Side-chain substitutions in a nanobody against a Bacillota reverse transcriptase domain-containing protein

The target was a reverse transcriptase domain-containing protein from Bacillota, possibly a single domain of it: MKWEEVRRIYPDRFVKIQILKAHIEDNVRYIDDLAVVKAFDDEREATRELVRTKDDELVYHTGKEKLEVQIKQIFGFRGAI

The starting nanobody, numbered sequentially along its chain, was: EVQLVESGGGVVQPGGSLRLSCAASGSISDIIQMAWYRQAPGKQRELVALISIVDLTQSADSVKGRFTISRVNAKDTVYLQMNSLRPEDTALYYCYMRDFAEPPAARYWGQGTLVTVSS

A model of the two together, with the target as the first chain:
Amino acid sequence: MKWEEVRRIYPDRFVKIQILKAHIEDNVRYIDDLAVVKAFDDEREATRELVRTKDDELVYHTGKEKLEVQIKQIFGFRGAI
Amino acid sequence: EVQLVESGGGVVQPGGSLRLSCAASGSISDIIQMAWYRQAPGKQRELVALISIVDLTQSADSVKGRFTISRVNAKDTVYLQMNSLRPEDTALYYCYMRDFAEPPAARYWGQGTLVTVSS
């Protein structure tokens, strides 16, 4: 699914999503494909799920227009190569 | 190479307060979760508090009402305000950050900062 489709199906909700495909362009991670694992009506329920998220899962809010993860470079240097 | 740098640990009397801070350096994507863990001698490392990229927070039952996690949106910095400290809060406190650089998500740990609560 695309993020805009998730926003139409689950307007103004916390959702737990699984990232299926992503790519990096110009230091931004774009989410190309995702699945909705769970949608929450209640903030407390979403909060309880935070510690149970797997490495490919994210709790996010569909009020956010974009699902982008910006790759930041904080003072530059990781080694010569 | 991402480095997490903790500060704010120390020795404090029961009922006292400390503020822990942790900053990330190096090349990192947006942090999606930040947390504090602690480990007391002879015990397993445990989650103290967690904050998500959407500012949902969770705290261990043992610290609810006493500890508050927060973050600064413009920085990869997380704080732990620790109030009403008790001797059982004595532990090495670790900063944890999870980014979403690539599946599986990268996880970063600090070296730890020691908190000692004694009279």

All structures and binding outcomes described here were predicted by computation, and none was measured.

The first candidate placed asparagine at the binder's Gln58, in CDR2, and predicted recognition of the target was essentially unaltered. Glutamine had only grazed the target's helix around Thr47 and Val51. The shorter asparagine rested against Thr47 and hydrogen-bonded to its backbone, but CDR3 lost contacts with the target's Asp55 and Arg29, perhaps cancelling the gain. The starting design remained the parent.

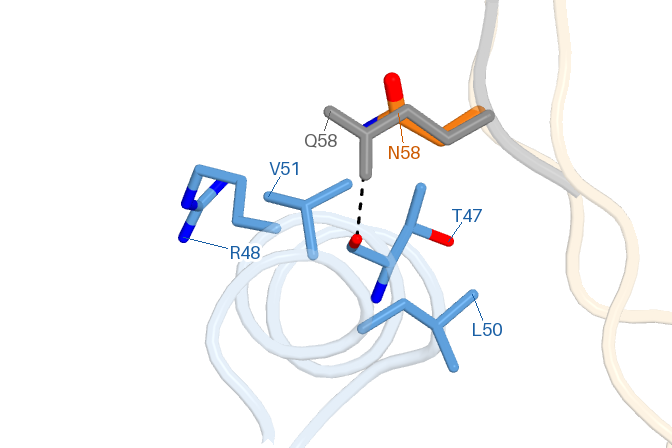
Asparagine in place of Gln58 beside target Thr47, Arg48, Leu50 and Val51, with the old side chain gray, the new one orange and target residues blue. Throughout, dashed lines are the polar contacts of just the one model drawn; only those that persist from model to model count as bonds in the text.

Phenylalanine in place of Leu50 in CDR2 was evaluated with glutamate in place of Ala101 in CDR3, and the pair hurt predicted binding. The binder's Leu50 had lain against the target's own Leu50, and Ala101 had formed a backbone hydrogen bond with target Arg29. The candidate could not be placed reliably on the target, leaving the cause unresolved.

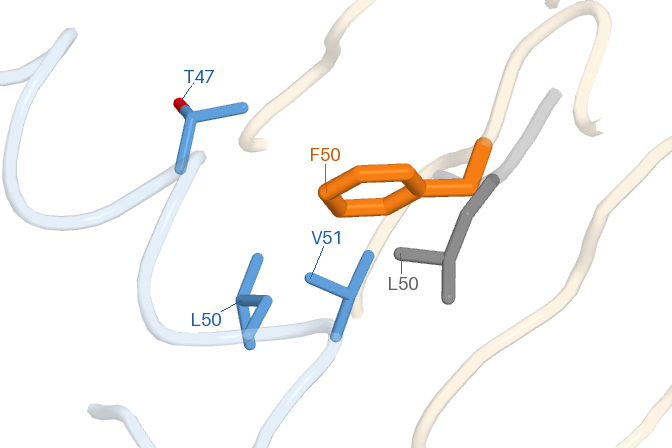
Phenylalanine in place of binder Leu50, with target Thr47, Leu50 and Val51.

With isoleucine in place of Gln58, modelled binding was better. Where glutamine had made only glancing contact, isoleucine settled against the target's Thr47 and Val51, although a few contacts in CDR1 and CDR3 lapsed. Given the neutral result with asparagine, this helical surface seemed to reward nonpolar packing more than an added hydrogen bond. This candidate became the parent.

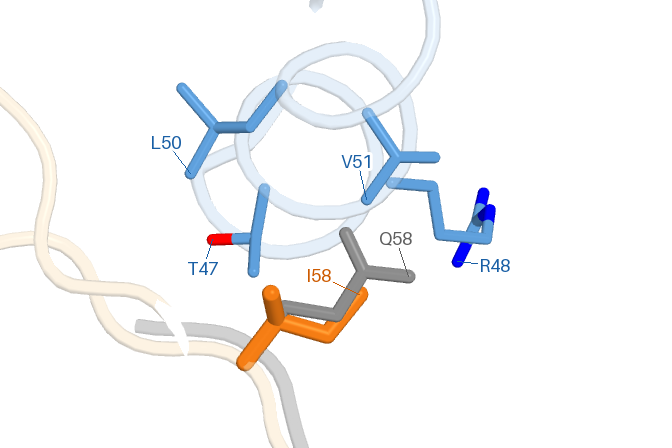
Isoleucine in place of Gln58, with target Thr47, Arg48, Leu50 and Val51.

A binder carrying asparagine in place of Pro104, in CDR3, was predicted to underperform the parent. Proline had rested on the target's Asp55, which asparagine scarcely reached. The neighbouring Pro103 also lost the target's Asp56, and the contact between the two Leu50 residues disappeared, suggesting a disturbance beyond the substituted position.

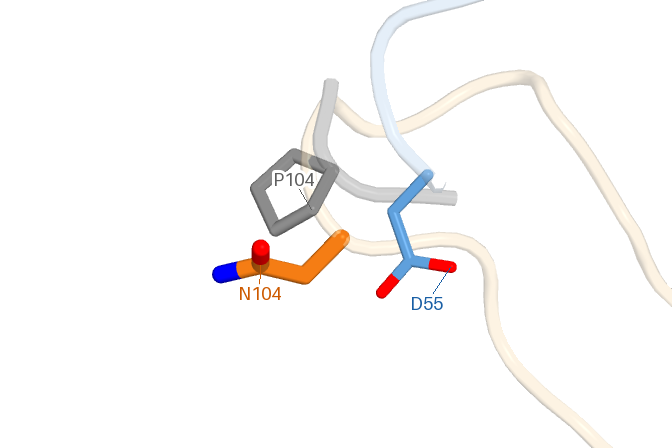
Asparagine in place of Pro104, with target Asp55.

When threonine replaced Pro103 and glycine replaced Pro104, predicted recognition deteriorated sharply. In the parent, these prolines had covered the target's Ile19, Asp56 and Asp55. Proline restricts backbone motion, so removing both may have loosened CDR3, but no dependable binding arrangement emerged against which to check this.

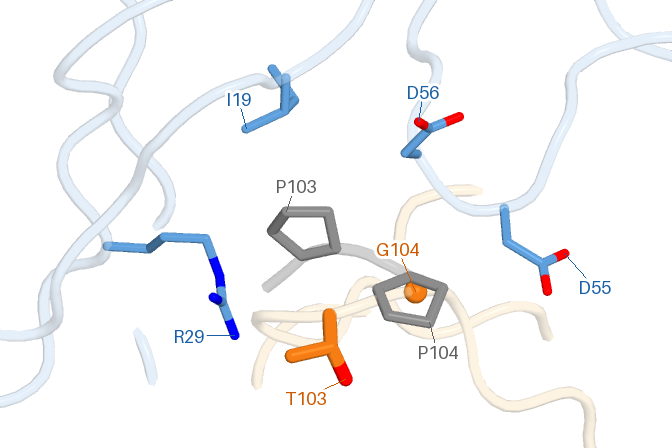
Threonine and glycine in place of Pro103 and Pro104, with target Ile19, Arg29, Asp55 and Asp56.

Asparagine in place of Pro104 was next evaluated with isoleucine in place of Arg107, also in CDR3, and the combination badly hurt computed binding. Both original residues had engaged the target's Asp55, the arginine through a salt bridge that isoleucine cannot form. The deficit exceeded that of Asn104 alone, pointing to a role for the charge pair, although the candidate's position on the target was too uncertain to confirm it.

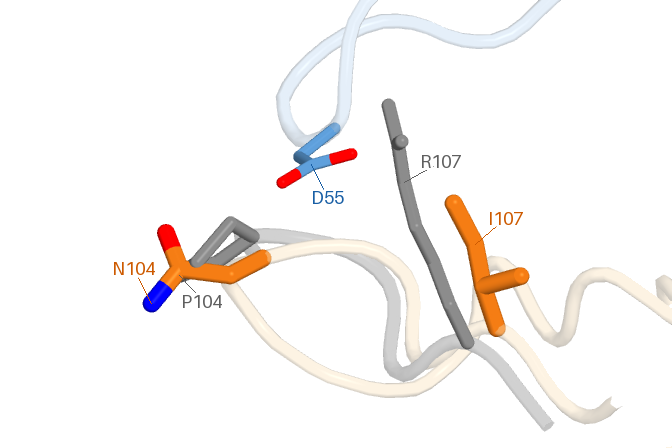
Asparagine and isoleucine in place of Pro104 and Arg107, with target Asp55.

With asparagine in place of Asp30 in CDR1 and leucine in place of Phe100 in CDR3, expected binding was better. Asparagine kept the aspartate's contacts with the target's Val69 and Gln70, and added packing and a hydrogen bond to the backbone at Ile71. Phenylalanine had lain against target Leu58, whereas leucine also reached Ile19 and Val69 and made a backbone hydrogen bond with Arg29. The smaller, more flexible side chain may have fitted this hydrophobic patch better, though neither substitution was tested alone. Both were carried forward, despite lost contacts with the target's Lys72 and Ile74.

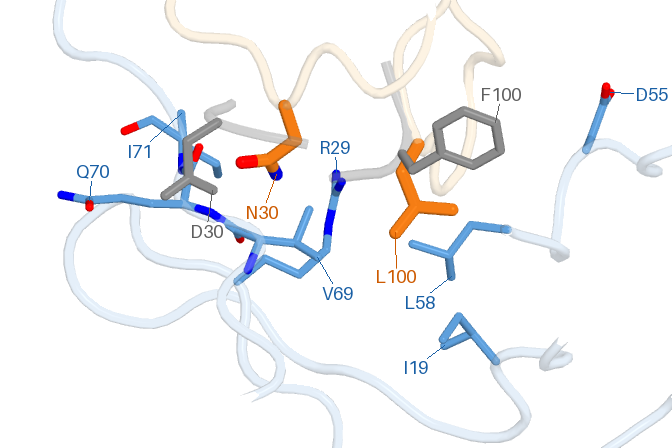
Leucine and asparagine in place of Phe100 and Asp30, with target Ile19, Arg29, Leu58, Val69, Gln70 and Ile71.

A binder bearing tyrosine in place of Ile28 and phenylalanine in place of Ile32, both in CDR1, fell far below the parent in predicted binding. Ile28 had hardly met the target's Lys72, while tyrosine lay along Lys72 and Ile74 and restored a backbone hydrogen bond. However, phenylalanine gave up Ile32's contact with target Leu58, and the binder's Gln33 and Leu56 lost their hold on target Leu50. Gains at the edge of the site apparently could not repay losses at its centre.

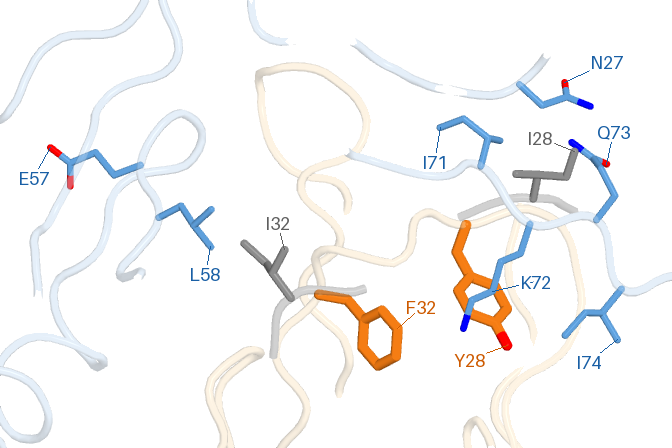
Tyrosine and phenylalanine in place of Ile28 and Ile32, with target Leu58, Ile71, Lys72 and Ile74.

When arginine replaced the binder's Leu100, modelled recognition deteriorated greatly. Leucine's contacts with the target's Ile19, Leu58 and Val69 vanished, and the new positive charge lay close to that of target Arg29. The binder's Arg98 also lost its hydrogen bond to Thr53. Charge repulsion and the loss of hydrophobic packing probably both contributed.

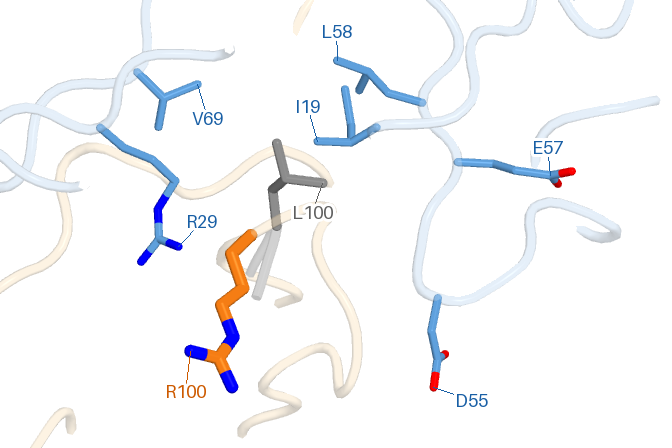
Arginine in place of Leu100, with target Ile19, Arg29, Leu58 and Val69.

Aspartate in place of Ile32 was evaluated with isoleucine in place of Thr57, in CDR2, and together they helped predicted binding. Aspartate lay against the target's Leu58 as isoleucine had, and position 57 still only brushed target Thr47, so the local contacts did not explain the gain. In CDR3, Glu102 picked up the target's Ile24 and Pro103 picked up Ile19 and Asp56, while Arg98 lost Thr53 and Leu100 lost Val69. Both substitutions entered the parent.

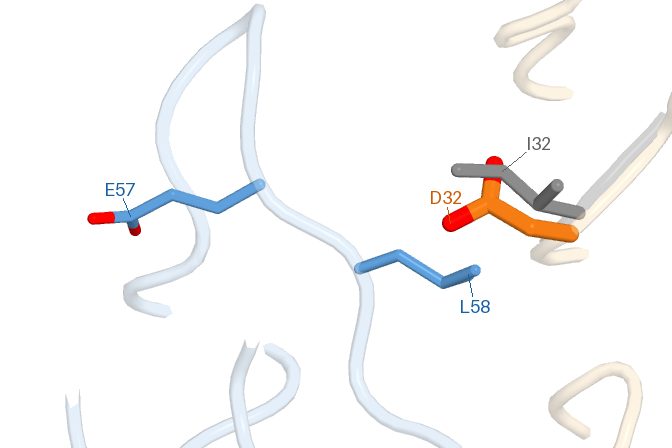
Aspartate in place of Ile32, with target Glu57 and Leu58.

With tyrosine in place of both Asp32 and the CDR2 residue Leu56, computed binding was much worse. Leu56 had nestled among the target's Phe14, Glu43, Ala46 and Leu50, and tyrosine retained only Phe14. Tyr32 left target Leu58 for Lys72, and the binder shifted, breaking Gln33's hydrogen bond to the backbone of target Leu50. One or both rings were probably too large for the original fit.

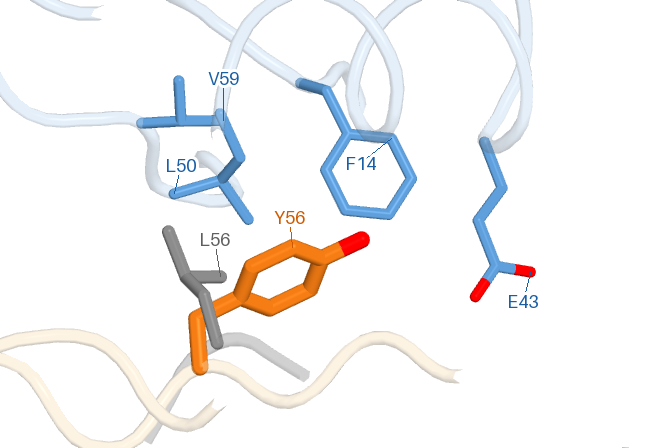
Tyrosine in place of Leu56, with target Phe14, Glu43, Leu50 and Val59 and the parent overlaid on the new pose.

A binder carrying valine in place of Ser52 in CDR2 and histidine in place of Glu102 in CDR3 was predicted to underperform the parent by a wide margin. Serine had sat against the target's Leu50, but valine met Tyr60 instead. Histidine lost the glutamate's contact with Ile24 and found no stable partner. The binder moved, gaining CDR1 contacts but losing others with the target's Phe14, Leu50 and Leu58, possibly because the branched valine crowded the helix.

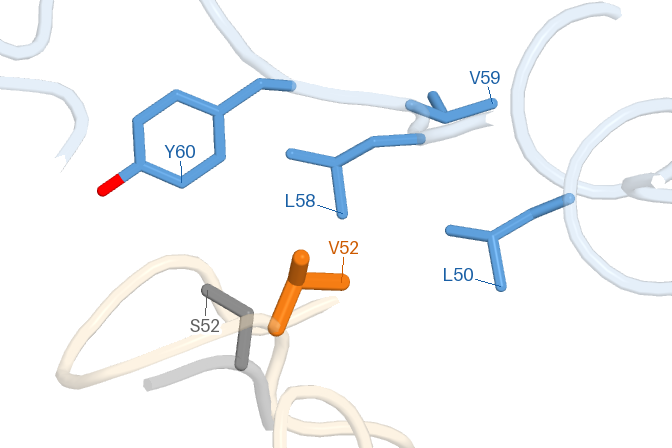
Valine in place of Ser52, with target Leu50, Leu58, Val59 and Tyr60 and the parent overlaid on the new pose.

When valine replaced Ala101 and glycine replaced Pro104, expected recognition continued about the same. The backbone hydrogen bond from position 101 to the target's Arg29 lapsed, glycine scarcely reached Asp55, and Glu102 and Pro103 lost their contacts. Why these losses cost so little was unclear. The result suggested that Pro104 was not indispensable and that replacing Pro103 had mattered in the earlier double substitution. The parent was retained.

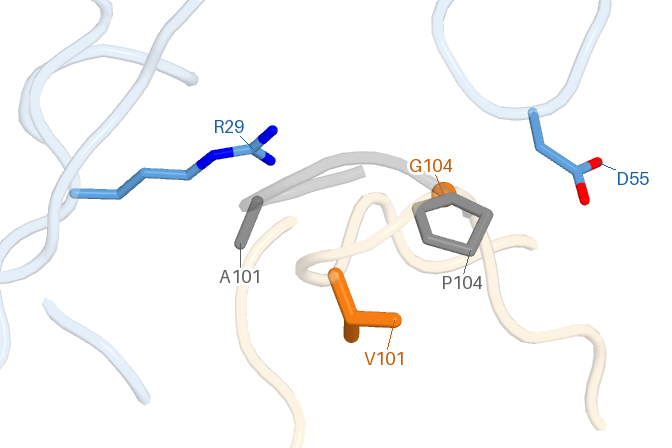
Valine and glycine in place of Ala101 and Pro104, with target Arg29 and Asp55.

Arginine in place of the binder's Ser29, in CDR1, was evaluated with serine in place of Asp32, and the pair severely hurt modelled binding. Arginine reached the target's Ile71, where Ser29 had only skimmed nearby residues, but Ser32 largely withdrew from target Leu58. Glu102 and Pro103 again lost their contacts, though that had been tolerated in the preceding candidate. The weakened Leu58 contact, or added positive charge near the target's Arg29 and Lys72, may have been responsible.

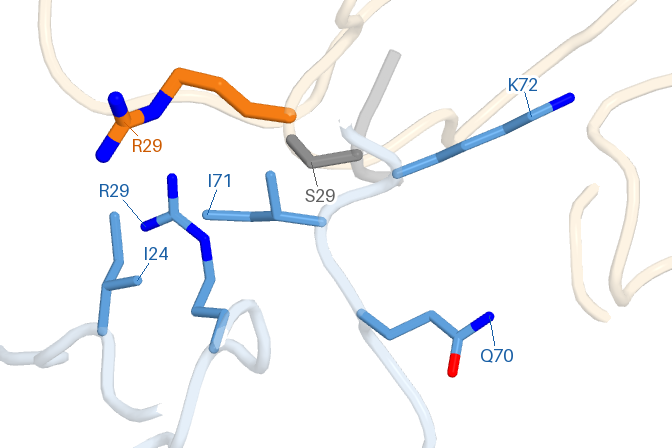
Arginine in place of binder Ser29, with target Ile24, Arg29, Gln70, Ile71 and Lys72.

With isoleucine in place of the binder's Leu56, predicted binding was far worse. Isoleucine kept the target's Phe14 and Leu50 but exchanged Glu43 and Ala46 for Thr47. The two side chains are isomers that differ in where they branch, so this pocket appeared to select for shape as well as hydrophobicity, consistent with the poor fit of tyrosine.

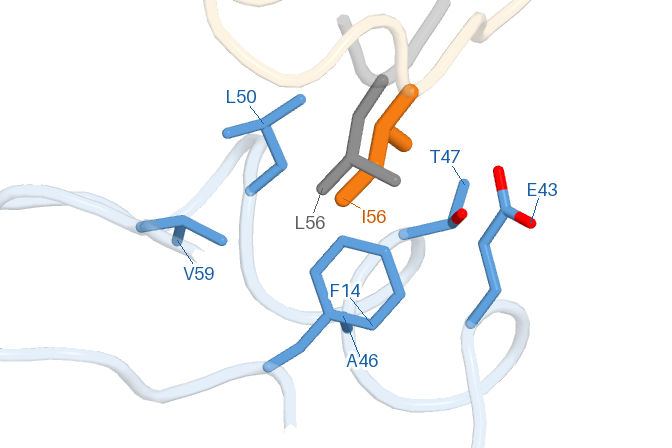
Isoleucine in place of Leu56, with target Phe14, Glu43, Ala46, Thr47, Leu50 and Val59.

A binder bearing phenylalanine in place of Leu50 and alanine in place of Ile53, both in CDR2, trailed the parent badly in computed binding. Phenylalanine kept the target's Leu50 and added Val51, but alanine was too short to hold Tyr60 as isoleucine had, and the binder's Val54 lost Phe14. Uncovering these aromatic residues was a plausible cause, although Phe50 had now appeared in two weaker candidates and could not be cleared.

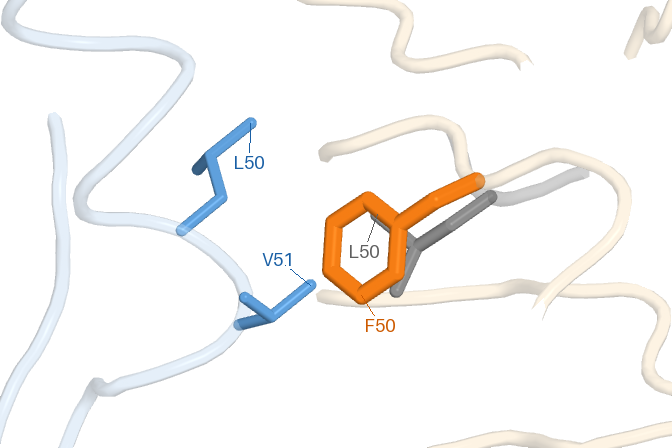
Phenylalanine in place of binder Leu50, with target Leu50 and Val51.

When phenylalanine replaced Asp32 and methionine replaced Ile53, predicted recognition deteriorated steeply. Methionine preserved the contact with the target's Tyr60 and added Leu58, while phenylalanine left Leu58 and made no lasting contact. CDR1 regained the target's Lys72 and Ile74, but Gln33 and Arg98 lost hydrogen bonds to the target backbone and Leu100 lost Ile19. The resemblance to the earlier Phe32 candidate suggested that the ring was the likelier cause.

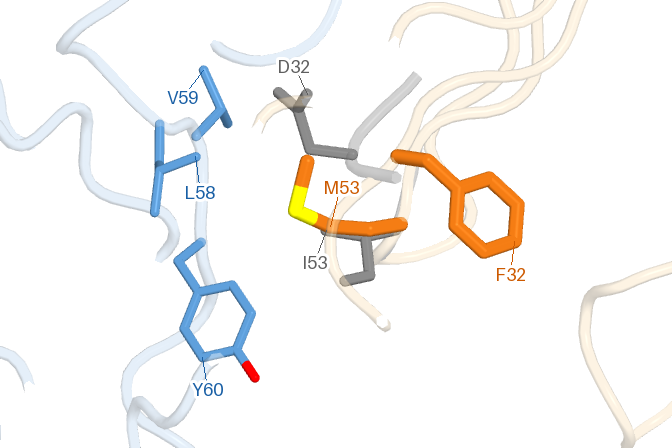
Methionine and phenylalanine in place of Ile53 and Asp32, with target Leu58, Val59 and Tyr60.

The best design overall was the tenth candidate, which carried Asn30, Asp32, Ile57, Ile58 and Leu100. It was predicted to bind far better than the starting nanobody, with moderate confidence in the modelled interface. Its sequence was: EVQLVESGGGVVQPGGSLRLSCAASGSISNIDQMAWYRQAPGKQRELVALISIVDLIISADSVKGRFTISRVNAKDTVYLQMNSLRPEDTALYYCYMRDLAEPPAARYWGQGTLVTVSS

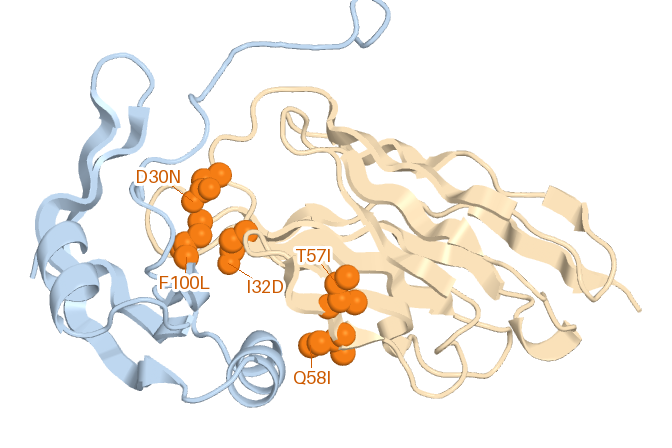
The final complex, with the target pale blue, the binder pale orange and side chains that differ from the start as orange spheres.

Taken together, the predictions favored a closely fitted, largely aliphatic CDR2 against the target's helix and nearby aromatic residues. Binder Leu56 filled the pocket beside Phe14, Ile58 covered Thr47, Ile53 and Val54 lay on Tyr60, and Leu50 and the small Ser52 met target Leu50. In CDR3 they favored leucine at position 100 against the target's Ile19 and Leu58, proline at 103, and arginine at 107 opposite Asp55. The binder's Gln33 and Arg98 supplied hydrogen bonds to the target backbone, while Asn30 and Asp32 rested on the target's Val69 and Leu58. The predictions disfavored a positive charge at position 100 and even an isomeric change at 56. Less certainly, since these came in pairs, they disfavored aromatic rings at 32 and 50, truncation at 53, and CDR1 gains near the target's Lys72 and Ile74 made at the expense of the central contacts.